Engineer: The target is the ClpS core domain-containing adaptor protein from Verrucomicrobiota, possibly just one domain of it: MIPPADIRCATAPVRPRQPRVAPHQPRVQPLTAPPALEPPWHVILLDDSVHSFDYVIEMLNVIFGHSPDLGKRMADEVNEKGRVIVATVHKELAELRQQQIEEYGPDPRVPECKVSMRATIECSE

The starting binder is a nanobody: QVQLVETGGGLVQPGGSLRLSCTASGFTLYESPMTWYRQAPGKQRELVAVIFGSGDFTNYTDSVRGRFTISRDNTKNMVYLQMNSLKPEDTAVYYCNVQGNTSWGQGTQVTVSS

This is the structural model for those sequences.
Amino acid sequence: MIPPADIRCATAPVRPRQPRVAPHQPRVQPLTAPPALEPPWHVILLDDSVHSFDYVIEMLNVIFGHSPDLGKRMADEVNEKGRVIVATVHKELAELRQQQIEEYGPDPRVPECKVSMRATIECSE
Amino acid sequence: QVQLVETGGGLVQPGGSLRLSCTASGFTLYESPMTWYRQAPGKQRELVAVIFGSGDFTNYTDSVRGRFTISRDNTKNMVYLQMNSLKPEDTAVYYCNVQGNTSWGQGTQVTVSS
């Protein structure tokens, strides 16, 4: 159940939800969007049963520059919780990162895999 | 099935330059990212650089940042890796691949030695 998907950064005038505490790994998070103009957006990787841990670690390194250790922690989280925030960036970059995840391609380690993983974006507030 | 041919390797002095080329045939994966990997003796194959098709997005492993440039020529179905300011630790067999492809080319040897 995801009620926060109804919260829109541009259209939510008065209802601040509790501020999300940013994860303590955003050293690669770009600071390109000022929070005062538009809030940042989360890029969220969604779990599936067809992609390997090594695929996720590689993909996050390629697209986001995440270290293998950080990628492993994110892979563990998506496996456990079904989703993980992999970056928090301004909206246009979040849309591009979502597209890149979905373009990355099938996992060659899994012969049956014919698709990319999926991602979504959501407003951080 | 995609086939990959890497060329352009050789012996070069530290500080020198090489340009690697990758020809892909098969035409089934031209929307997928193209990636250069390298494998040094006794080490695992590691990612070096990636280029995404339509977005001109590129990324690099930290050790080559600012020295290597990946590029793509879609009209020739080729990917390049321009390697400048080469160091001995860049010595490896270099491979290109298309994401999702399980076959590897022969690779091209790059040796950086005084």
């Amino acid at each position: 159940m995801i009620p926060p998907a109804d919260i829109r950064c541009a259209t939510a005038p008065v209802r601040p939800r509790q501020p999300r505490v940013a994860p303590h790994q955003p050293r690669v998070q770009p600071l390109t969007a000022p929070p005062a103009l538009e809030p940042p957006w989360h890029v969220i990787l969604l779990d599936d049963s067809v992609h390997s841990f090594d695929y996720v670690i590689e993909m996050l390194n390629v697209i986001f520059g995440h270290s293998p250790d950080l990628g492993k922690r994110m892979a563990d989280e998506v496996n456990e919780k079904g989703r993980v925030i992999v970056a928090t960036v301004h909206k246009e970059l979040a849309e591009l990162r979502q597209q890149q995840i979905e373009e990355y391609g099938p996992d060659p380690r899994v012969p049956e895999c014919k698709v990319s993983m999926r991602a979504t974006i959501e407003c951080s507030e | 099935q995609v086939q990959l041919v890497e060329t352009g390797g050789g012996l070069v002095q530290p500080g020198g330059s090489l340009r690697l080329s990758c020809t892909a045939s098969g035409f089934t994966l031209y929307e997928s990212p193209m990636t250069w990997y390298r494998q040094a003796p006794g080490k695992q194959r590691e990612l070096v650089a990636v280029i995404f098709g339509s977005g001109d997005f590129t990324n690099y492993t930290d050790s080559v940042r600012g020295r290597f440039t990946i590029s793509r020529d879609n009209t020739k179905n080729m990917v390049y890796l321009q390697m400048n300011s080469l160091k001995p630790e860049d010595t490896a067999v270099y491979y290109c691949n298309v994401q999702g492809n399980t076959s590897w080319g022969q690779g091209t040897q790059v040796t950086v030695s005084s």

Where does it sit?

Analyst: Against a largely helical patch. Every structure and binding outcome here is computed, not measured. Numbering runs sequentially along each chain, with no antibody scheme, and substitutions are always in the binder.

The binder's framework Leu47 and CDR2 residues Val50 and Phe52 gather around target Val62, whose backbone takes a hydrogen bond from binder Asn59. CDR1 Pro33 and CDR3 Gln99 lie against target Tyr104, and CDR3 Thr102 reaches Pro108 in a target loop. This design is our reference until a variant beats it.

Engineer: How would binding shift with Phe57→Tyr + Gly100→Lys?

Analyst: It is predicted to weaken. In CDR2, Phe57 rests on target Ile63, Arg97 and Gln100, while CDR3 Gly100 grazes target Pro106 and Pro108. The variant adds a hydroxyl and a long, charged chain, but has no dependable pose to show which hurts.

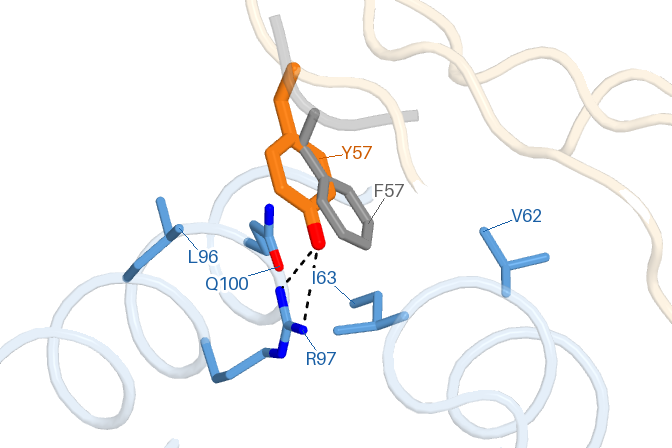
Phe57→Tyr near target Ile63, Arg97 and Gln100, with the old side chain gray, the new one orange and target residues blue. These views use one predicted model apiece and draw its polar contacts as dashes; only those that persist from model to model count as bonds in the text.

Engineer: Up, down or flat after Phe52→Trp + Gly100→Asp?

Analyst: Down, by prediction. Phe52 nestles among target Val62, Ile63, Gln100 and Tyr104. A larger ring may fit poorly there, or aspartate may be ill-suited beside the target's prolines, but the placement is too uncertain to tell.

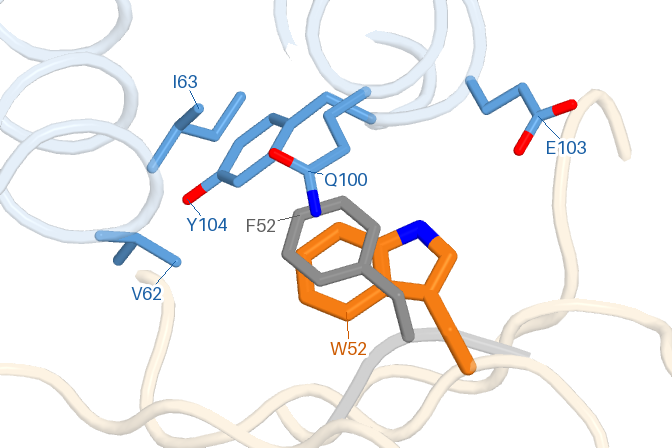
Phe52→Trp amid target Val62, Ile63, Gln100 and Tyr104.

Engineer: How does Phe52→Leu + Ser54→Tyr change affinity?

Analyst: It lowers the predicted affinity. Leucine stays hydrophobic but gives up the flat ring, while tyrosine adds bulk where CDR2 Ser54 only brushes target Gln99 and Glu103. No reliable pose emerges.

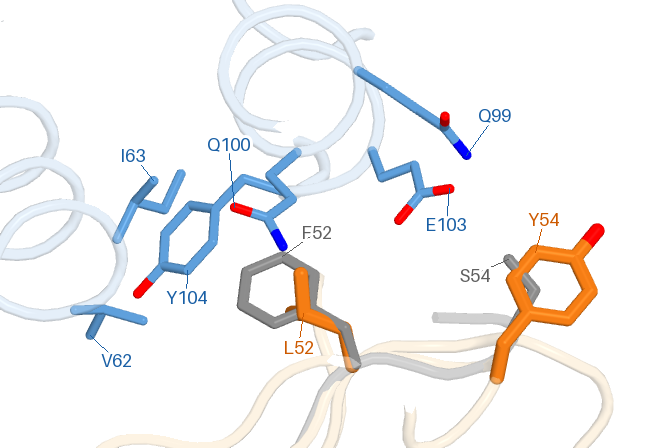
Phe52→Leu + Ser54→Tyr overlaid on the reference pose, near target Val62, Ile63, Gln99 and Glu103.

Engineer: Is Val50→Leu + Asn101→Leu a help, a hindrance or neither?

Analyst: A predicted hindrance. Val50 already touches target Val62, so a longer chain might crowd it, and CDR3 Asn101 just skims target Pro108. With the variant's position unresolved, crowding remains a guess.

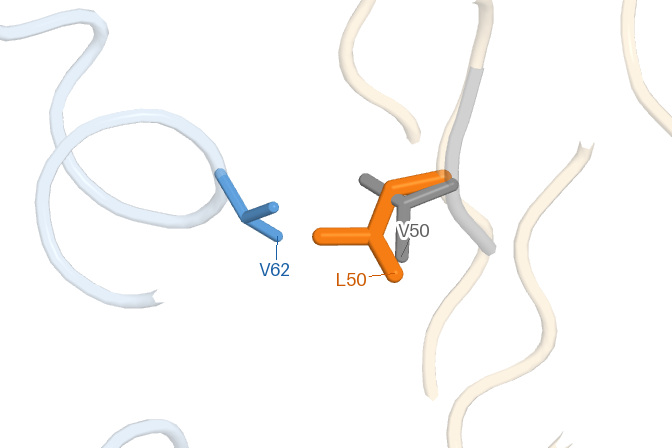
Val50→Leu overlaid on the reference pose, beside target Val62.

Engineer: Could Gly100→Pro + Thr102→Asn boost binding?

Analyst: Yes, it is expected to boost binding greatly, and this pair becomes the reference. Where glycine hardly made contact, Pro100 sits against target Tyr55, Tyr104, Gly105 and Pro108. Proline stiffens a loop and stacks well on aromatic rings, which plausibly explains the gain, though it isn't tested alone. Asn102 lets go of threonine's contact with target Pro108.

The pose also shifts. Binder Leu47 reaches target Asn61, and binder Gln99 meets target Val62 and hydrogen-bonds to Tyr104. Binder Phe52 leaves target Val62 and Tyr104, and Phe57 leaves target Gln100.

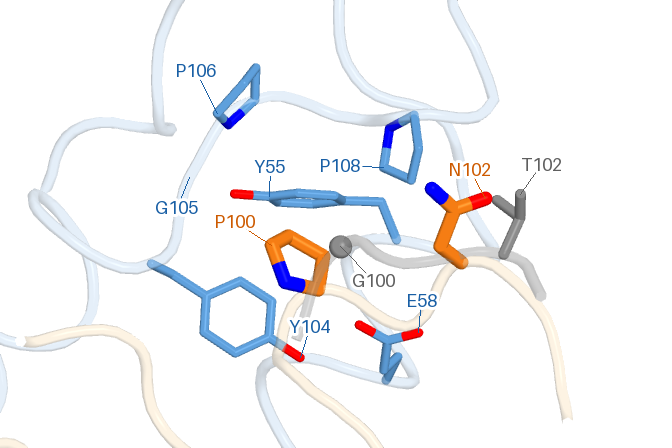
Gly100→Pro + Thr102→Asn near target Tyr55, Tyr104, Gly105 and Pro108, with the old binder overlaid on the new pose.

Engineer: Does Gln99→Pro + Pro100→Gln favour or disfavour binding?

Analyst: It strongly disfavours predicted binding, leaving no trustworthy pose. The swap removes both the side chain bonded to target Tyr104 and the ring beside it. Moving proline one place along apparently cannot compensate.

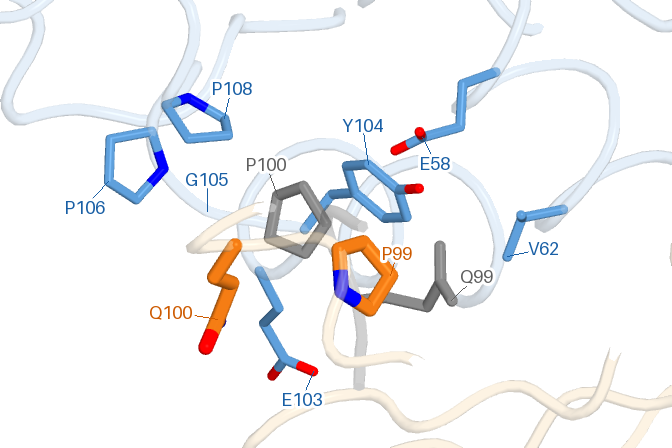
Gln99→Pro + Pro100→Gln near target Val62, Tyr104 and Pro108.

Engineer: What would Gly53→Arg + Asn101→Leu do to binding?

Analyst: Weaken it, as modelled. CDR2 Gly53 has no lasting contact, and arginine merely grazes target Glu103. Leu101, like Asn101, lies against target Glu58 and bonds to it through the backbone. These contacts don't explain the decline.

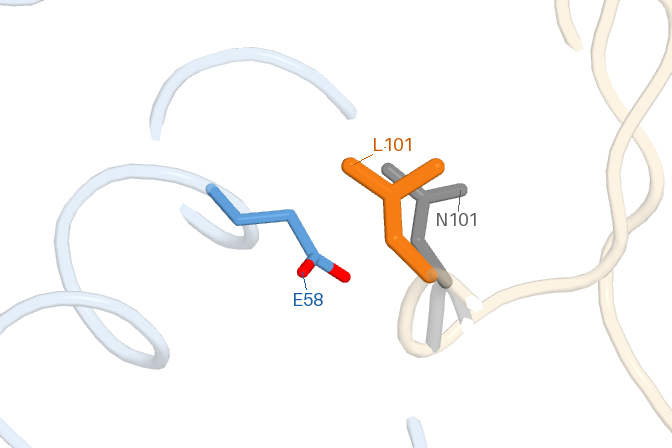
Asn101→Leu beside target Glu58.

Engineer: Which way does Phe57→Trp + Pro100→Leu move it?

Analyst: Far down, in the prediction, with no settled pose. Tryptophan enlarges a ring now resting on target Leu96 and Arg97. Leucine is hydrophobic, but lacks the compactness and rigidity that proline may need between the target's tyrosines and loop.

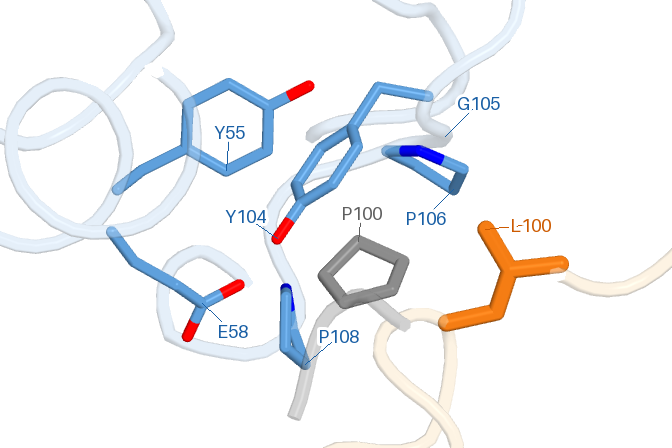
Pro100→Leu overlaid on the reference pose, near target Tyr55, Tyr104 and Pro108.

Engineer: How does affinity respond to Phe52→Tyr + Phe57→Trp?

Analyst: It is expected to fall. The phenylalanines cover target Ile63, Gln100, Leu96 and Arg97, but the variant is modelled elsewhere, with Tyr52 on target Pro40, Val89 and His90, and Trp57 on His90. That relocation suggests the bigger pair suits the original patch poorly.

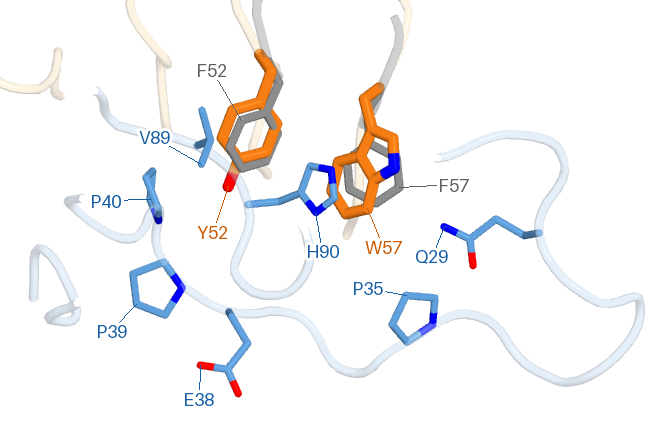
Phe52→Tyr + Phe57→Trp near target Pro40, Val89 and His90, with the old binder overlaid on the new pose.

Engineer: Your verdict on Phe52→Val + Phe57→Met?

Analyst: A major hindrance, as computed. The binder docks differently: Val52 trades target Ile63 and Gln100 for Leu96, and Met57 moves to target Gln99 and Gln100. Hydrophobic character alone seems insufficient to hold CDR2 in place.

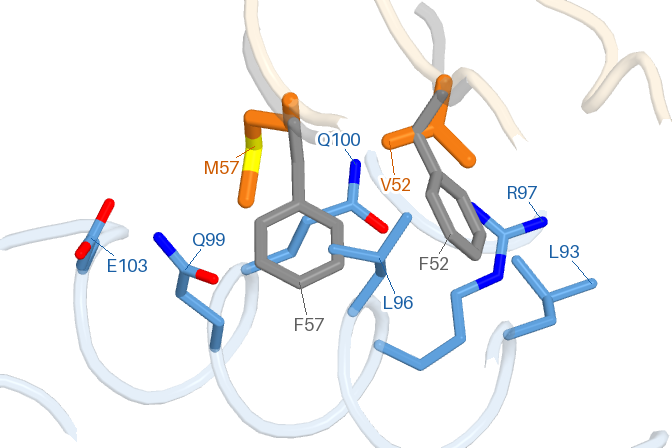
Phe52→Val + Phe57→Met near target Leu96, Gln99 and Gln100, with the old binder overlaid on the new pose.

Engineer: Might Tyr30→Ser + Phe57→Glu improve binding?

Analyst: Yes, a large gain is predicted, and both carry forward in the reference. Where Phe57 simply leaned on target Leu96 and Arg97, Glu57 forms a salt bridge with Arg97 and a hydrogen bond to target Gln100. Binder Phe52 also regains target Val62. CDR1 position 30 makes no steady contact either way, so the charge pairing is the likelier cause, though not isolated.

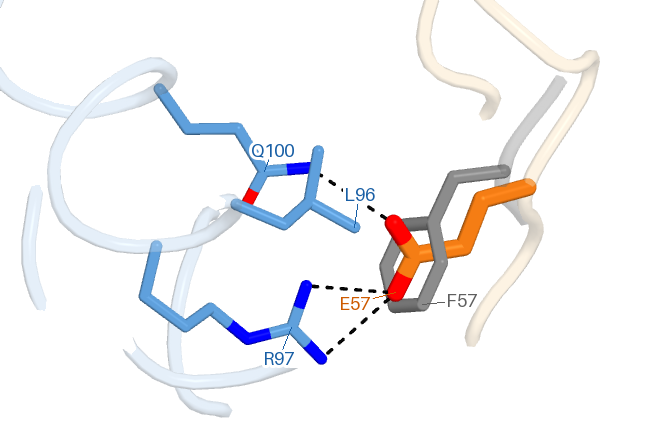
Phe57→Glu beside target Leu96, Arg97 and Gln100.

Engineer: Is Glu57→Ser + Pro100→Gln favourable or unfavourable?

Analyst: Very unfavourable for predicted binding. Ser57 keeps the hydrogen bond to target Gln100 but loses the salt bridge, and the binder's new Gln100 scarcely reaches target Pro108. As the pose slides, binder Phe52 and Gln99 leave target Val62, and Leu47 leaves Asn61. Phe52 picks up target Tyr104 and binder Asn59 bonds to the target's Ile63 backbone, apparently too little in return.

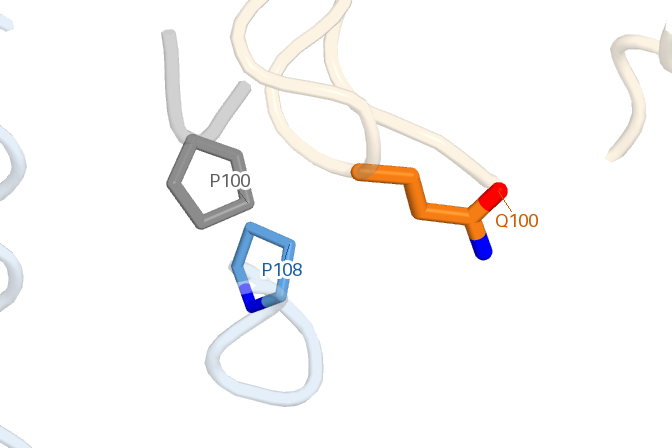
Pro100→Gln near target Pro108, with the old binder overlaid on the new pose.

Engineer: How would binding shift with Pro100→Phe + Asn101→Asp?

Analyst: It is predicted to weaken sharply, and no convincing pose is found. Phenylalanine may be too large for proline's niche. Aspartate also puts a negative charge where the binder's backbone bonds to target Glu58, so repulsion could contribute.

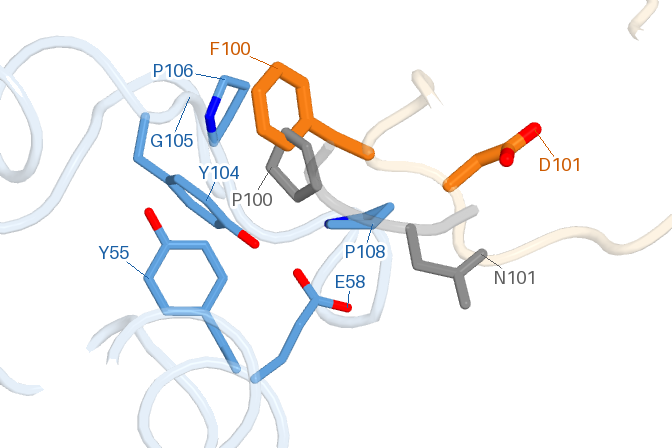
Pro100→Phe + Asn101→Asp overlaid on the reference pose, near target Tyr55, Glu58 and Tyr104.

Engineer: Up, down or flat with Asn101→Arg + Asn102→Phe?

Analyst: Down, as modelled. Arg101 keeps the backbone bond and adds a salt bridge to target Glu58, but comes close to the like-charged target Arg109. Phe102 also loses the contact with target Pro108 that Asn102 makes in this reference. Either cost could outweigh the new bridge.

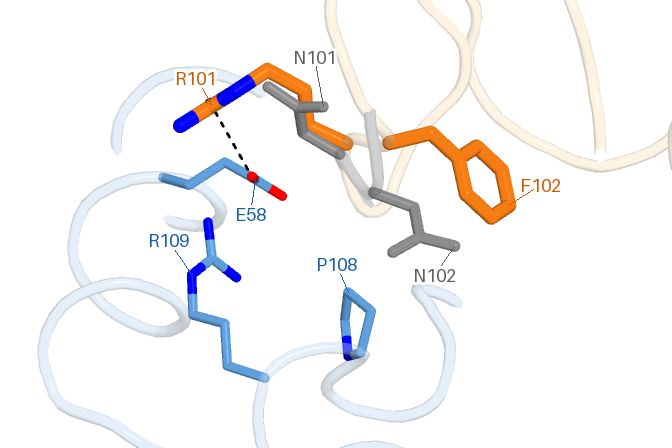
Asn101→Arg + Asn102→Phe near target Glu58, Pro108 and Arg109.

Engineer: What does Glu57→Pro + Asn101→Arg do to affinity?

Analyst: It lowers the computed affinity a great deal. Proline can make neither of glutamate's bonds to target Arg97 and Gln100, and may distort CDR2. Arginine might again meet target Arg109, but the pose is too doubtful to say.

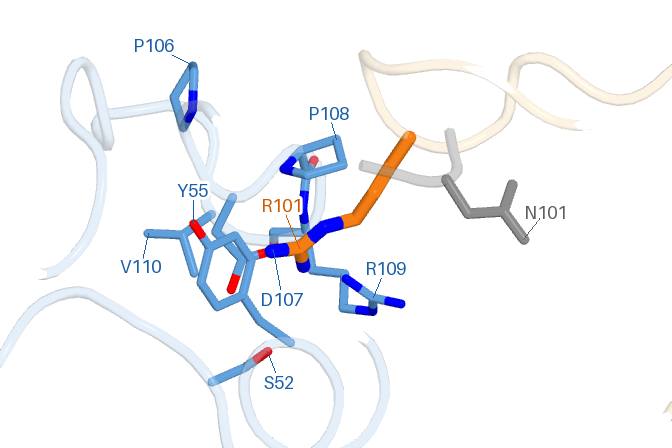
Asn101→Arg overlaid on the reference pose, near target Tyr55, Pro108 and Arg109.

Engineer: Does Glu31→Ser + Pro100→Ile help or hinder?

Analyst: It is expected to hinder badly, with no firm placement. CDR1 Glu31 sits near target Glu103, so removing its charge should ease repulsion. Any such benefit may be swamped by putting branched isoleucine where proline fits against target Tyr55 and Tyr104.

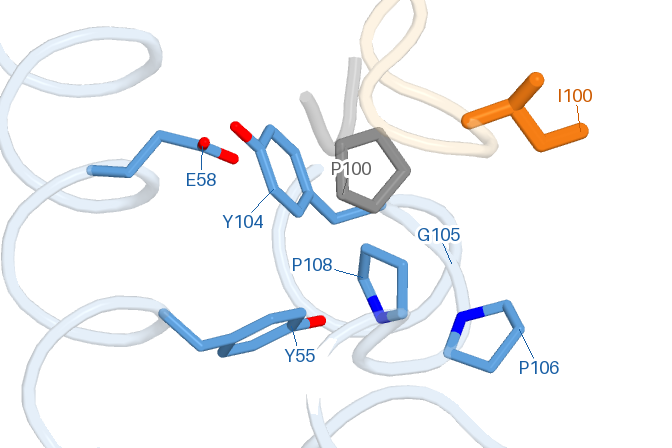
Pro100→Ile overlaid on the reference pose, near target Tyr55, Tyr104 and Pro108.

Engineer: Could Thr35→Asp + Phe52→Leu strengthen binding?

Analyst: No, predicted binding drops steeply. CDR1 Thr35 and Phe52 both press on target Val62. Aspartate would bring charge to that nonpolar spot, and leucine offers less surface than the ring. Without a credible pose, their effects can't be separated.

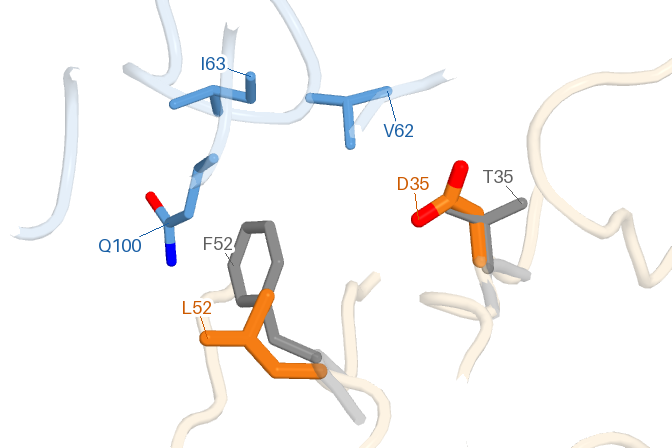
Thr35→Asp + Phe52→Leu overlaid on the reference pose, near target Val62, Ile63 and Gln100.

Engineer: Which design comes out best?

Analyst: The one carrying Tyr30→Ser + Phe57→Glu + Gly100→Pro + Thr102→Asn. It is predicted to bind far better than the start, with a confidently modelled interface: QVQLVETGGGLVQPGGSLRLSCTASGFTLSESPMTWYRQAPGKQRELVAVIFGSGDETNYTDSVRGRFTISRDNTKNMVYLQMNSLKPEDTAVYYCNVQPNNSWGQGTQVTVSS

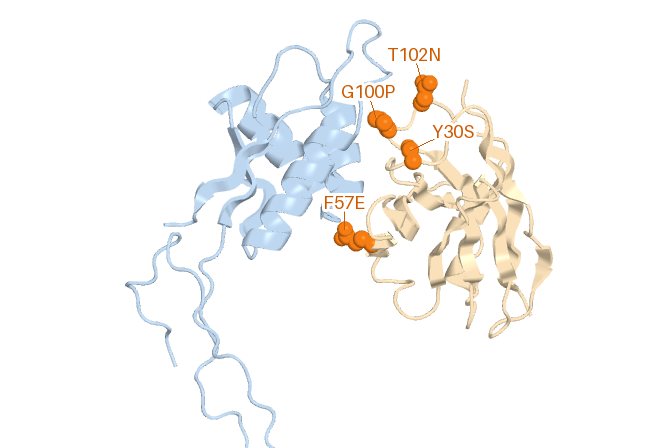
The final complex, target pale blue and binder pale orange, with side chains that differ from the start as orange spheres.

Engineer: So what does this target want from a binder?

Analyst: The predictions favour a close, mostly nonpolar cover over target Val62, supplied by binder Thr35, Leu47, Val50, Phe52 and Gln99. Phenylalanine is preferred at 52, where it also meets target Ile63 and Gln100. They favour compact, rigid proline at binder position 100, against target Tyr55, Tyr104, Gly105 and Pro108, with binder Pro33 and Gln99 also on Tyr104. At binder position 57 they favour glutamate, paired with target Arg97 and Gln100. Binder Asn101 and Asn102 add a backbone bond to target Glu58 and a contact with Pro108.

Every variant replacing Phe52, Pro100 or Glu57 fares worse, so the predictions argue against changing them. They also discourage charge against target Val62 and either charge at binder position 101, which lies near both target Glu58 and Arg109. Because the substitutions all come in pairs, each single-position preference remains an inference.